Mutating a nanobody against a Paenibacillus N-acetyltransferase

The target is an N-acetyltransferase from Paenibacillus: MNIRLMEERDQDSMIELWLRGSEQAHHFIPMEYWSSKQSEMKNVYLPMSESYVLEIDGHIRGFISIVGSYLAALFIDPEYQSQGYGRKLLDHIKSRQERLELKVYKANEQAVQFYSRHGFKVQQEMLDPDTRQPEYLMEWTKSK

The binder starts as this nanobody: EVQLVESGGGLVQAGGSLRLSCVASGITLGNRWTAWYRQPPGNERDWVATIVGDKTLEADSVKGRFTVSRDNAKNTLYLQMNSLEPEDTATYYCWDLQFNIWGQGTLVTVSS

Predicted structure:
């Protein structure tokens, strides 16, 4: 198991993982929505973010992306979930940050519980105008 | 209430220039991920340019001609458009990633 900075060669694998992860975690949103975002993910989101990949036996099994203090993405291969890899990626980012914020769909109860267990607190509930799904804005601040 | 309000659109001849503005209220733009998109008549909304922190990226179709920038003192996002072409005709929108909010748009028409 290795956590390293994303390289350009990783992008296609990351996008496939993101789609599989979204299909599983965001089943309340049609997959057409996520598929329509592939080009932006590859050409805008990934190049503009700081991303780390979790690699096992030469294959990318998870990644985390940040933009400043905003945690834009955290995905683990569905077959590799519940083995502490999400925590390992999150801890890697926390060591570099004083504060993190993120949005998570309210209906994604597993993710809400994961972030709550890892020190994030709900600050606000809002509506995602694209998907019409409720979201939480959550925030974590490093202990002193 | 969070709002993004675009302005600066209009009719311009090919080869001309325009500067679009997007004034934010209810949020501080600061280092946030903000972007310009455009919707040509009868077409889907296309990404134009993004700014986050001091980093910028423009779509290949406008690279070298369009420049995105931000003035934090005025809480305003800008799009400088040079060497305009008729295919740049569109309604231009600004957008904020974190709150997923859009402005109402400003129409740019480029005549040949």
């Amino acid at each position: 198991m290795n956590i390293r900075l994303m390289e350009e060669r990783d992008q296609d694998s990351m996008i496939e993982l993101w789609l599989r992860g979204s299909e599983q975690a965001h089943h309340f949103i049609p997959m057409e929505y996520w598929s329509s975002k592939q080009s932006e993910m590859k050409n805008v989101y990934l190049p503009m973010s700081e991303s780390y990949v979790l690699e096992i036996d030469g294959h990318i099994r998870g990644f985390i992306s940040i933009v400043g203090s905003y945690l834009a993405a955290l995905f683990i291969d569905p077959e590799y979930q519940s083995q502490g890899y999400g925590r390992k990626l999150l801890d890697h980012i926390k060591s570099r940050q004083e504060r993190l914020e993120l949005k998570v769909y309210k209906a994604n109860e597993q993710a809400v519980q994961f972030y709550s267990r890892h020190g994030f607190k709900v600050q606000q509930e809002m509506l995602d105008p694209d998907t019409r799904q409720p979201e939480y804005l959550m925030e974590w601040t490093k202990s002193k | 209430e969070v709002q993004l309000v675009e302005s600066g659109g209009g009719l311009v001849q090919a080869g001309g220039s325009l500067r679009l503005s997007c004034v934010a209220s209810g949020i501080t733009l600061g280092n946030r991920w903000t972007a310009w998109y455009r919707q040509p008549p009868g077409n889907e909304r296309d990404w134009v340019a993004t700014i986050v922190g001091d980093k910028t990226l423009e779509a290949d179709s406008v690279k070298g001609r369009f420049t995105v920038s931000r003035d934090n003192a005025k809480n305003t996002l800008y799009l400088q458009m040079n060497s305009l072409e008729p295919e740049d005709t569109a309604t231009y929108y600004c957008w904020d990633l974190q709150f997923n909010i859009w402005g109402q748009g400003t129409l740019v028409t480029v005549s040949s």

Every structure and every change in binding described here is computed, not measured.

Trial 1. What does V52H do in the binder's CDR2?

Prediction: It ranks about level with the parent sequence, which is kept. Binder Val52 rests against target Met48 and Val67, whereas histidine retains only Val67. Binder Leu97 also loses its backbone hydrogen bond to target Lys103, yet these losses carry no clear cost.

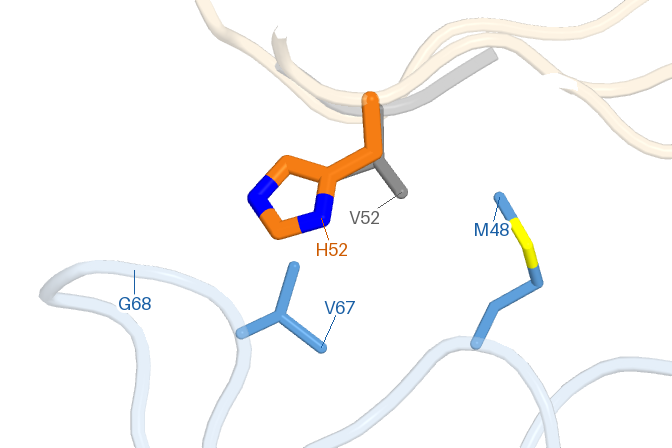
V52H near target Met48, Val67 and Gly68, with the old side chain gray, the new one orange and target residues blue. These views use one predicted model apiece and draw its polar contacts as dashes; the text follows the consensus of the predictions, so the two can differ.

Trial 2. How does K55Y, also in CDR2, fare?

Prediction: It scores far below the parent sequence. Binder Lys55 lies against target Met48. The tyrosine, which swaps a flexible, charged chain for a bulky ring, cannot be placed reliably, so contacts do not explain the drop.

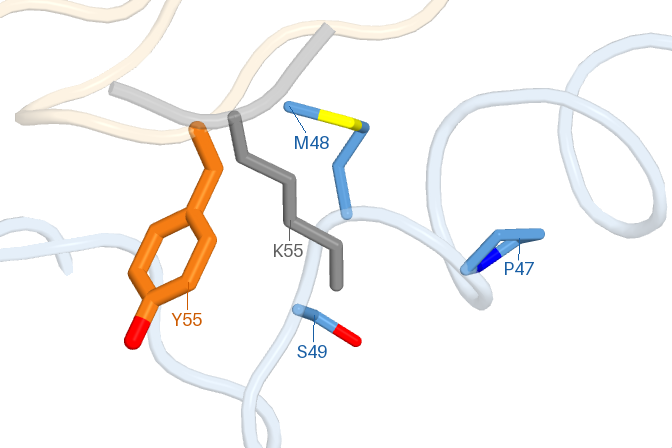
K55Y beside target Pro47, Met48 and Ser49.

Trial 3. Does L57I, an exchange of isomers in CDR2, matter?

Prediction: Predicted affinity is lower. Binder Leu57 touches target Met48, while the position of the isoleucine is uncertain. Branching closer to the backbone may fit poorly here, but that is a guess.

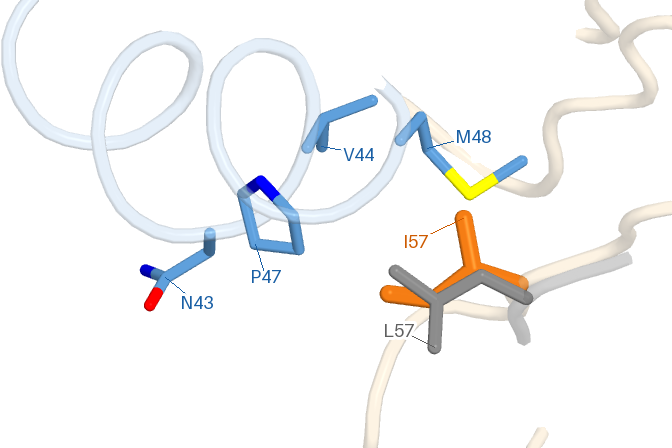
L57I with target Asn43, Val44, Pro47 and Met48.

Trial 4. What follows from W33F in CDR1?

Prediction: The mutant ranks better and becomes the parent sequence. Like the tryptophan, binder Phe33 sits against target Val44, Tyr45, Met48 and Val67, so the smaller ring may simply fit this hydrophobic patch more comfortably. The gain comes even though binder Leu97 loses its packing against target Tyr70 and its backbone hydrogen bond to target Lys103.

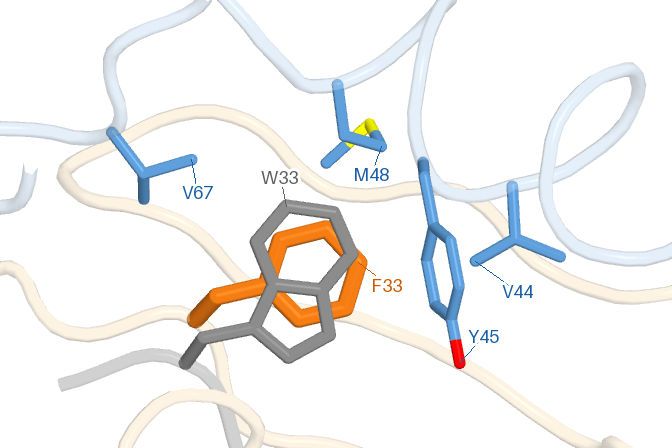
W33F among target Val44, Tyr45, Met48 and Val67.

Trial 5. With Phe33 in the binder, what does L57N do?

Prediction: It is superior by the score, and the parent sequence now carries W33F/L57N. Binder Asn57 leans on target Met48 as leucine did. A polar group of similar size may suit the edge of the patch, though the unchanged contact leaves the cause open.

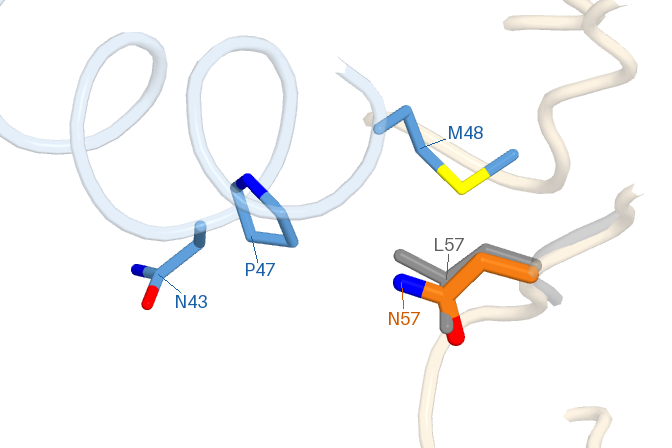
L57N near target Asn43, Pro47 and Met48.

Trial 6. How does V52H behave on top of W33F/L57N?

Prediction: It ranks far worse than the parent sequence. Binder Val52 now packs against only target Met48; histidine instead hydrogen-bonds to that residue's backbone and touches target Val67. The same mutation was neutral earlier, so its cost appears to depend on the binder residues around it.

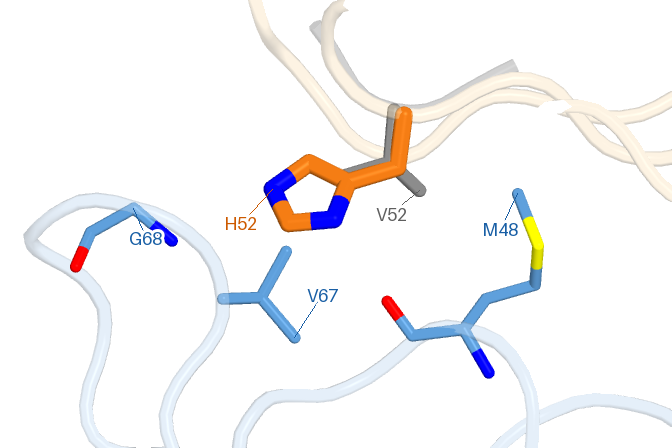
V52H with target Met48, Val67 and Gly68.

Trial 7. What is the effect of L97I in CDR3?

Prediction: The design is inferior by the score. Binder Leu97 only grazes target Tyr45 and Val67, while isoleucine packs against target Tyr45 and Tyr70 and restores the backbone hydrogen bond to Lys103. Binder Val52 also reaches target Val67, and binder Phe99 reaches target Leu137. These added contacts do not account for the decline.

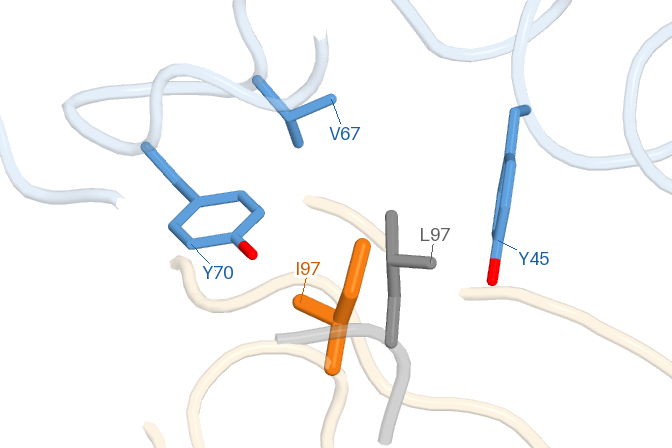
L97I beside target Tyr45, Val67 and Tyr70.

Trial 8. What happens when D54E lengthens an acidic side chain in CDR2?

Prediction: Predicted affinity is essentially unchanged, and the parent sequence keeps Asp54. Neither aspartate nor glutamate makes a lasting contact with the target, which probably explains why the extra length matters so little.

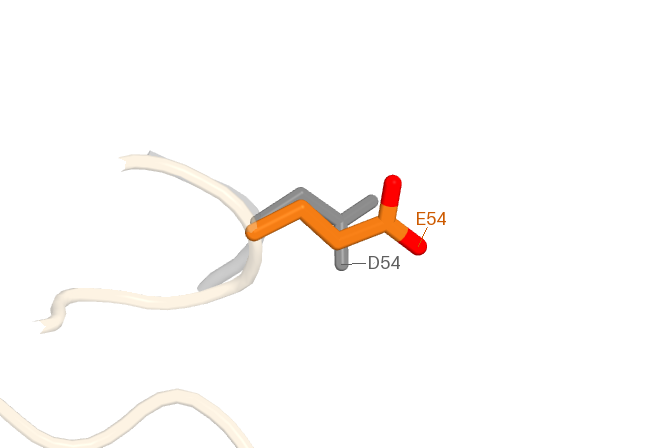
D54E, with no target residue near enough to draw.

Trial 9. How does the binder respond to F99V in CDR3?

Prediction: It scores on a par with the parent sequence, and the mutation is not kept. Binder Phe99 lies on target Met126, whereas valine merely brushes target Lys103. The contact with Met126 therefore seems dispensable.

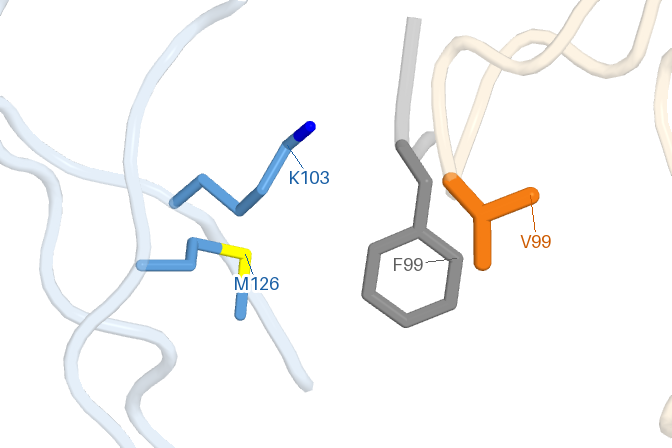
F99V near target Lys103 and Met126.

Trial 10. What if F33H puts a polar ring in CDR1?

Prediction: Predicted affinity is much lower. Binder His33 keeps the phenylalanine's contacts with target Tyr45 and Val67 but loses Val44 and Met48, while binder Phe99 gains target Leu137. A smaller, more polar ring probably covers the hydrophobic patch poorly.

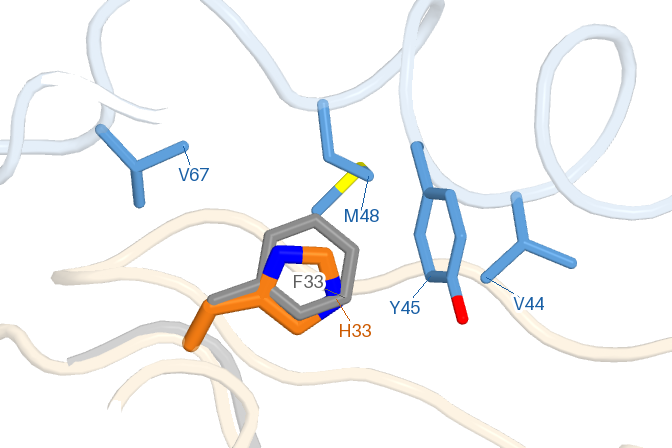
F33H among target Val44, Tyr45, Met48 and Val67.

Trial 11. What if F33I puts an aliphatic side chain there?

Prediction: This scores far below the parent sequence. Binder Ile33 touches target Val67 and Tyr70 but gives up the helix residues Val44, Tyr45 and Met48. Binder Val52 regains target Val67. Hydrophobicity alone seems insufficient, and spanning the patch from helix to strand may take a broad, nonpolar ring.

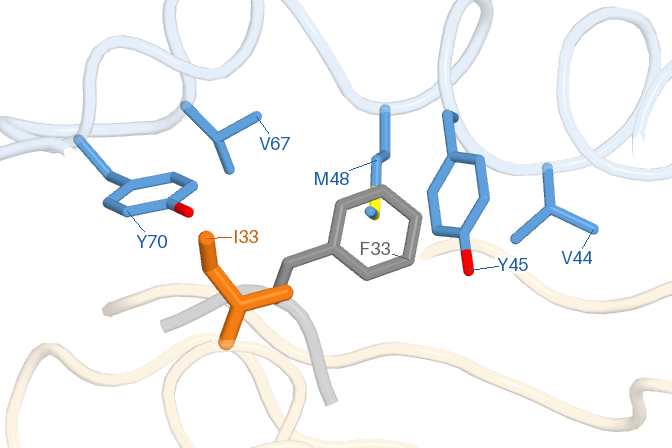
F33I with target Val44, Tyr45, Met48, Val67 and Tyr70.

Trial 12. Where does Q98N, a shorter amide in CDR3, rank?

Prediction: It ranks worse than the parent sequence. Binder Asn98 preserves the glutamine's packing against target Tyr70, its hydrogen bond to Glu101 and its backbone hydrogen bond to Lys103, but no longer packs against Glu101. Binder Val52 picks up target Val67. Glutamine's extra methylene may allow a snugger fit along the target strand.

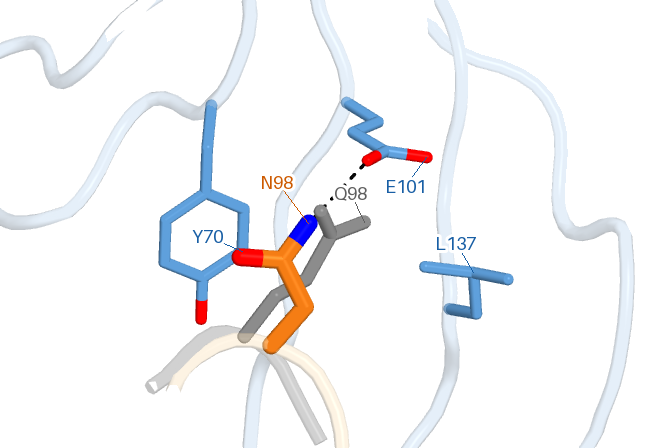
Q98N beside target Tyr70, Glu101 and Leu137.

Trial 13. What comes of K55I in CDR2?

Prediction: The mutant is far inferior by the score. Binder Lys55 hardly reaches target Met48 in this parent sequence, and isoleucine packs against it, so lost contact is not the explanation. Since tyrosine also fared badly, lysine's charge or flexibility may be what counts.

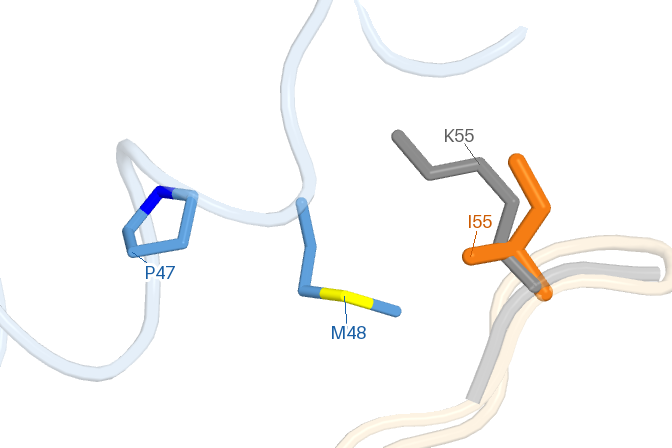
K55I near target Pro47 and Met48.

Trial 14. What does a positive charge from N100K do in CDR3?

Prediction: The ranking hardly moves, and the parent sequence stands. Binder Asn100 hydrogen-bonds to target Asp128 and Asp130 and rests on Pro129. Lysine lies along Asp128 and Pro129 and forms a salt bridge with Asp128, plausibly an even trade on this acidic loop.

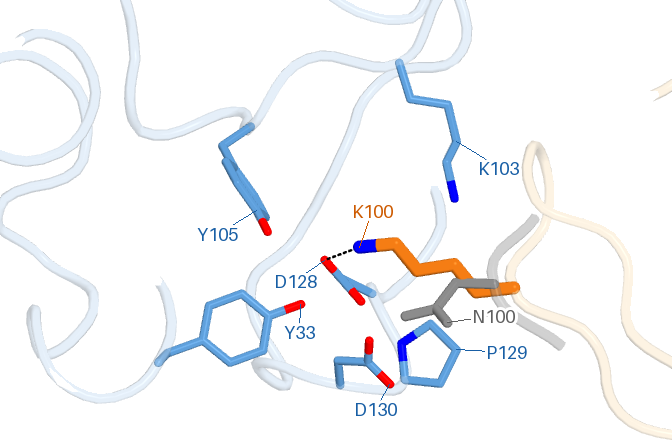
N100K with target Lys103, Asp128, Pro129 and Asp130.

Trial 15. How does N57G, which removes a CDR2 side chain, compare?

Prediction: It scores below the parent sequence. Binder Asn57 packs against target Met48, which glycine scarcely meets. Lost packing or a looser backbone may outweigh a new hydrogen bond from binder Lys55 to the backbone of target Pro47.

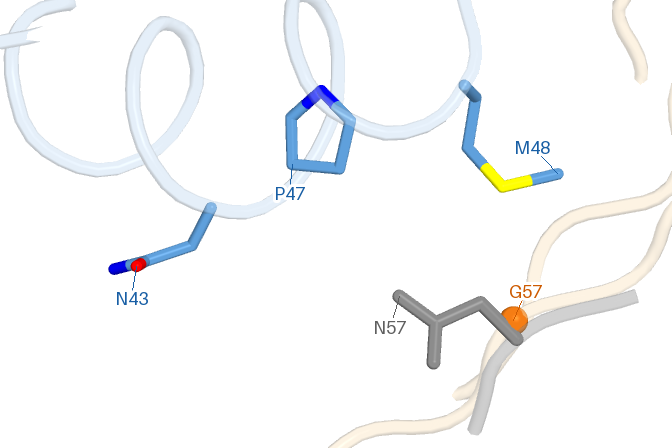
N57G beside target Asn43, Pro47 and Met48.

Trial 16. What is the result of F99H in CDR3?

Prediction: Predicted affinity is lower. Binder His99 gives up the phenylalanine's contact with target Met126 and only skims target Lys103. Valine did the same without penalty, so the cost may come from histidine's polarity.

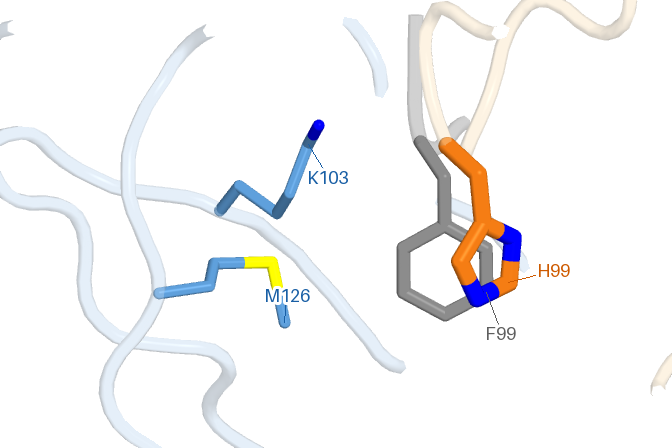
F99H near target Lys103 and Met126.

Trial 17. How does N100Y affect the design?

Prediction: It ranks far worse than the parent sequence. Binder Tyr100 lies against target Lys103, Asp128 and Pro129, but the asparagine's hydrogen bonds to Asp128 and Asp130 are gone. Unlike lysine, tyrosine offers no salt bridge in return, which suggests that this loop needs a polar interaction.

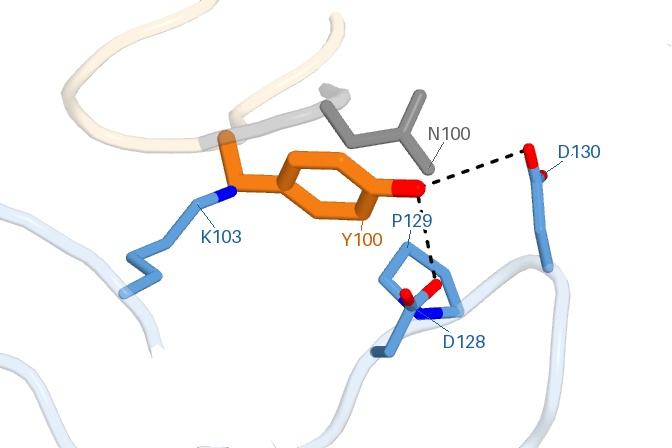
N100Y with target Lys103, Asp128, Pro129 and Asp130.

Trial 18. What does a large ring from N57W do in CDR2?

Prediction: Predicted affinity is much lower. Binder Trp57 touches target Met48 as asparagine does, but the interface rearranges. Binder Phe33 loses target Val44, binder Gln98 loses its packing against target Tyr70, and binder Val52 moves from target Met48 to Val67. Binder Trp47 gains target Met48, and binder Leu97 regains its backbone hydrogen bond to target Lys103. The bulky ring may push the binder into a less favorable pose.

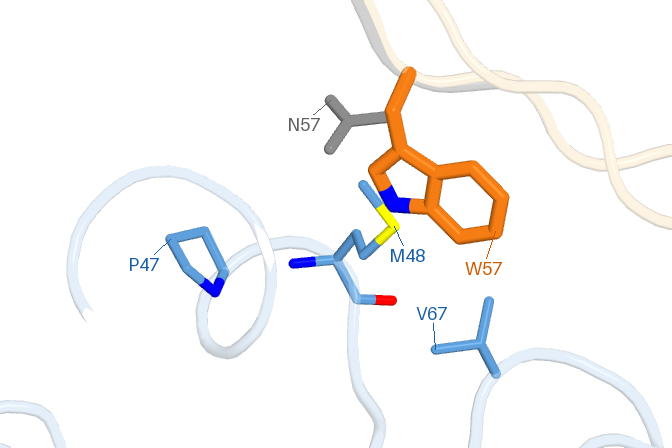
N57W near target Pro47, Met48 and Val67, with the old binder laid onto the new pose.

The best design overall is W33F/L57N, which ranks far better than the start and has an interface predicted with moderate confidence: EVQLVESGGGLVQAGGSLRLSCVASGITLGNRFTAWYRQPPGNERDWVATIVGDKTNEADSVKGRFTVSRDNAKNTLYLQMNSLEPEDTATYYCWDLQFNIWGQGTLVTVSS

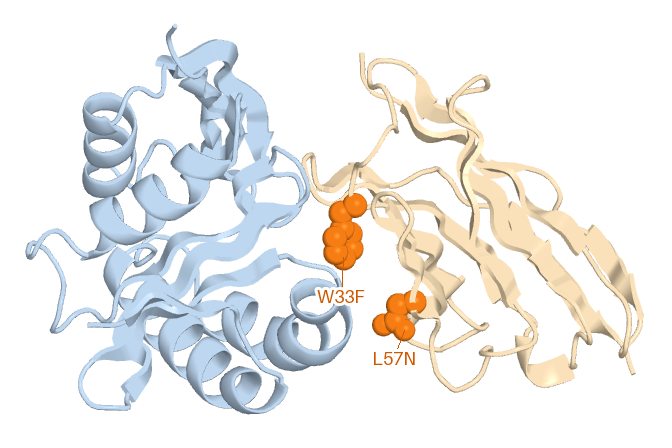
The whole final complex, with the target pale blue, the binder pale orange and the side chains that differ from the start as orange spheres.

What does this target want from a binder?

The predictions favor covering the hydrophobic patch of target Val44, Tyr45, Met48 and Val67 with phenylalanine at binder position 33. Around it, binder Trp47 meets target Val44, binder Trp95 meets target Tyr45, and binder Thr50, Val52 and Asn57 gather on target Met48. At position 57, the medium-sized, polar asparagine does best of the residues tried.

The favored polar contacts are binder Tyr37 with target Glu40, the long amide of binder Gln98 with target Glu101, and asparagine or lysine at binder position 100 with the target's acidic loop around Asp128. Binder position 55 does best as lysine, position 54 accepts either acidic residue, and position 99 accepts nonpolar phenylalanine or valine.

In the binder, the predictions argue against histidine or isoleucine at 33, histidine at 99, histidine at 52 alongside W33F/L57N, tyrosine or isoleucine at 55, isoleucine at 97, a shorter amide at 98 and tyrosine at 100. Glycine, isoleucine and tryptophan are all disfavored at 57. Added contacts alone are no guide to higher predicted affinity.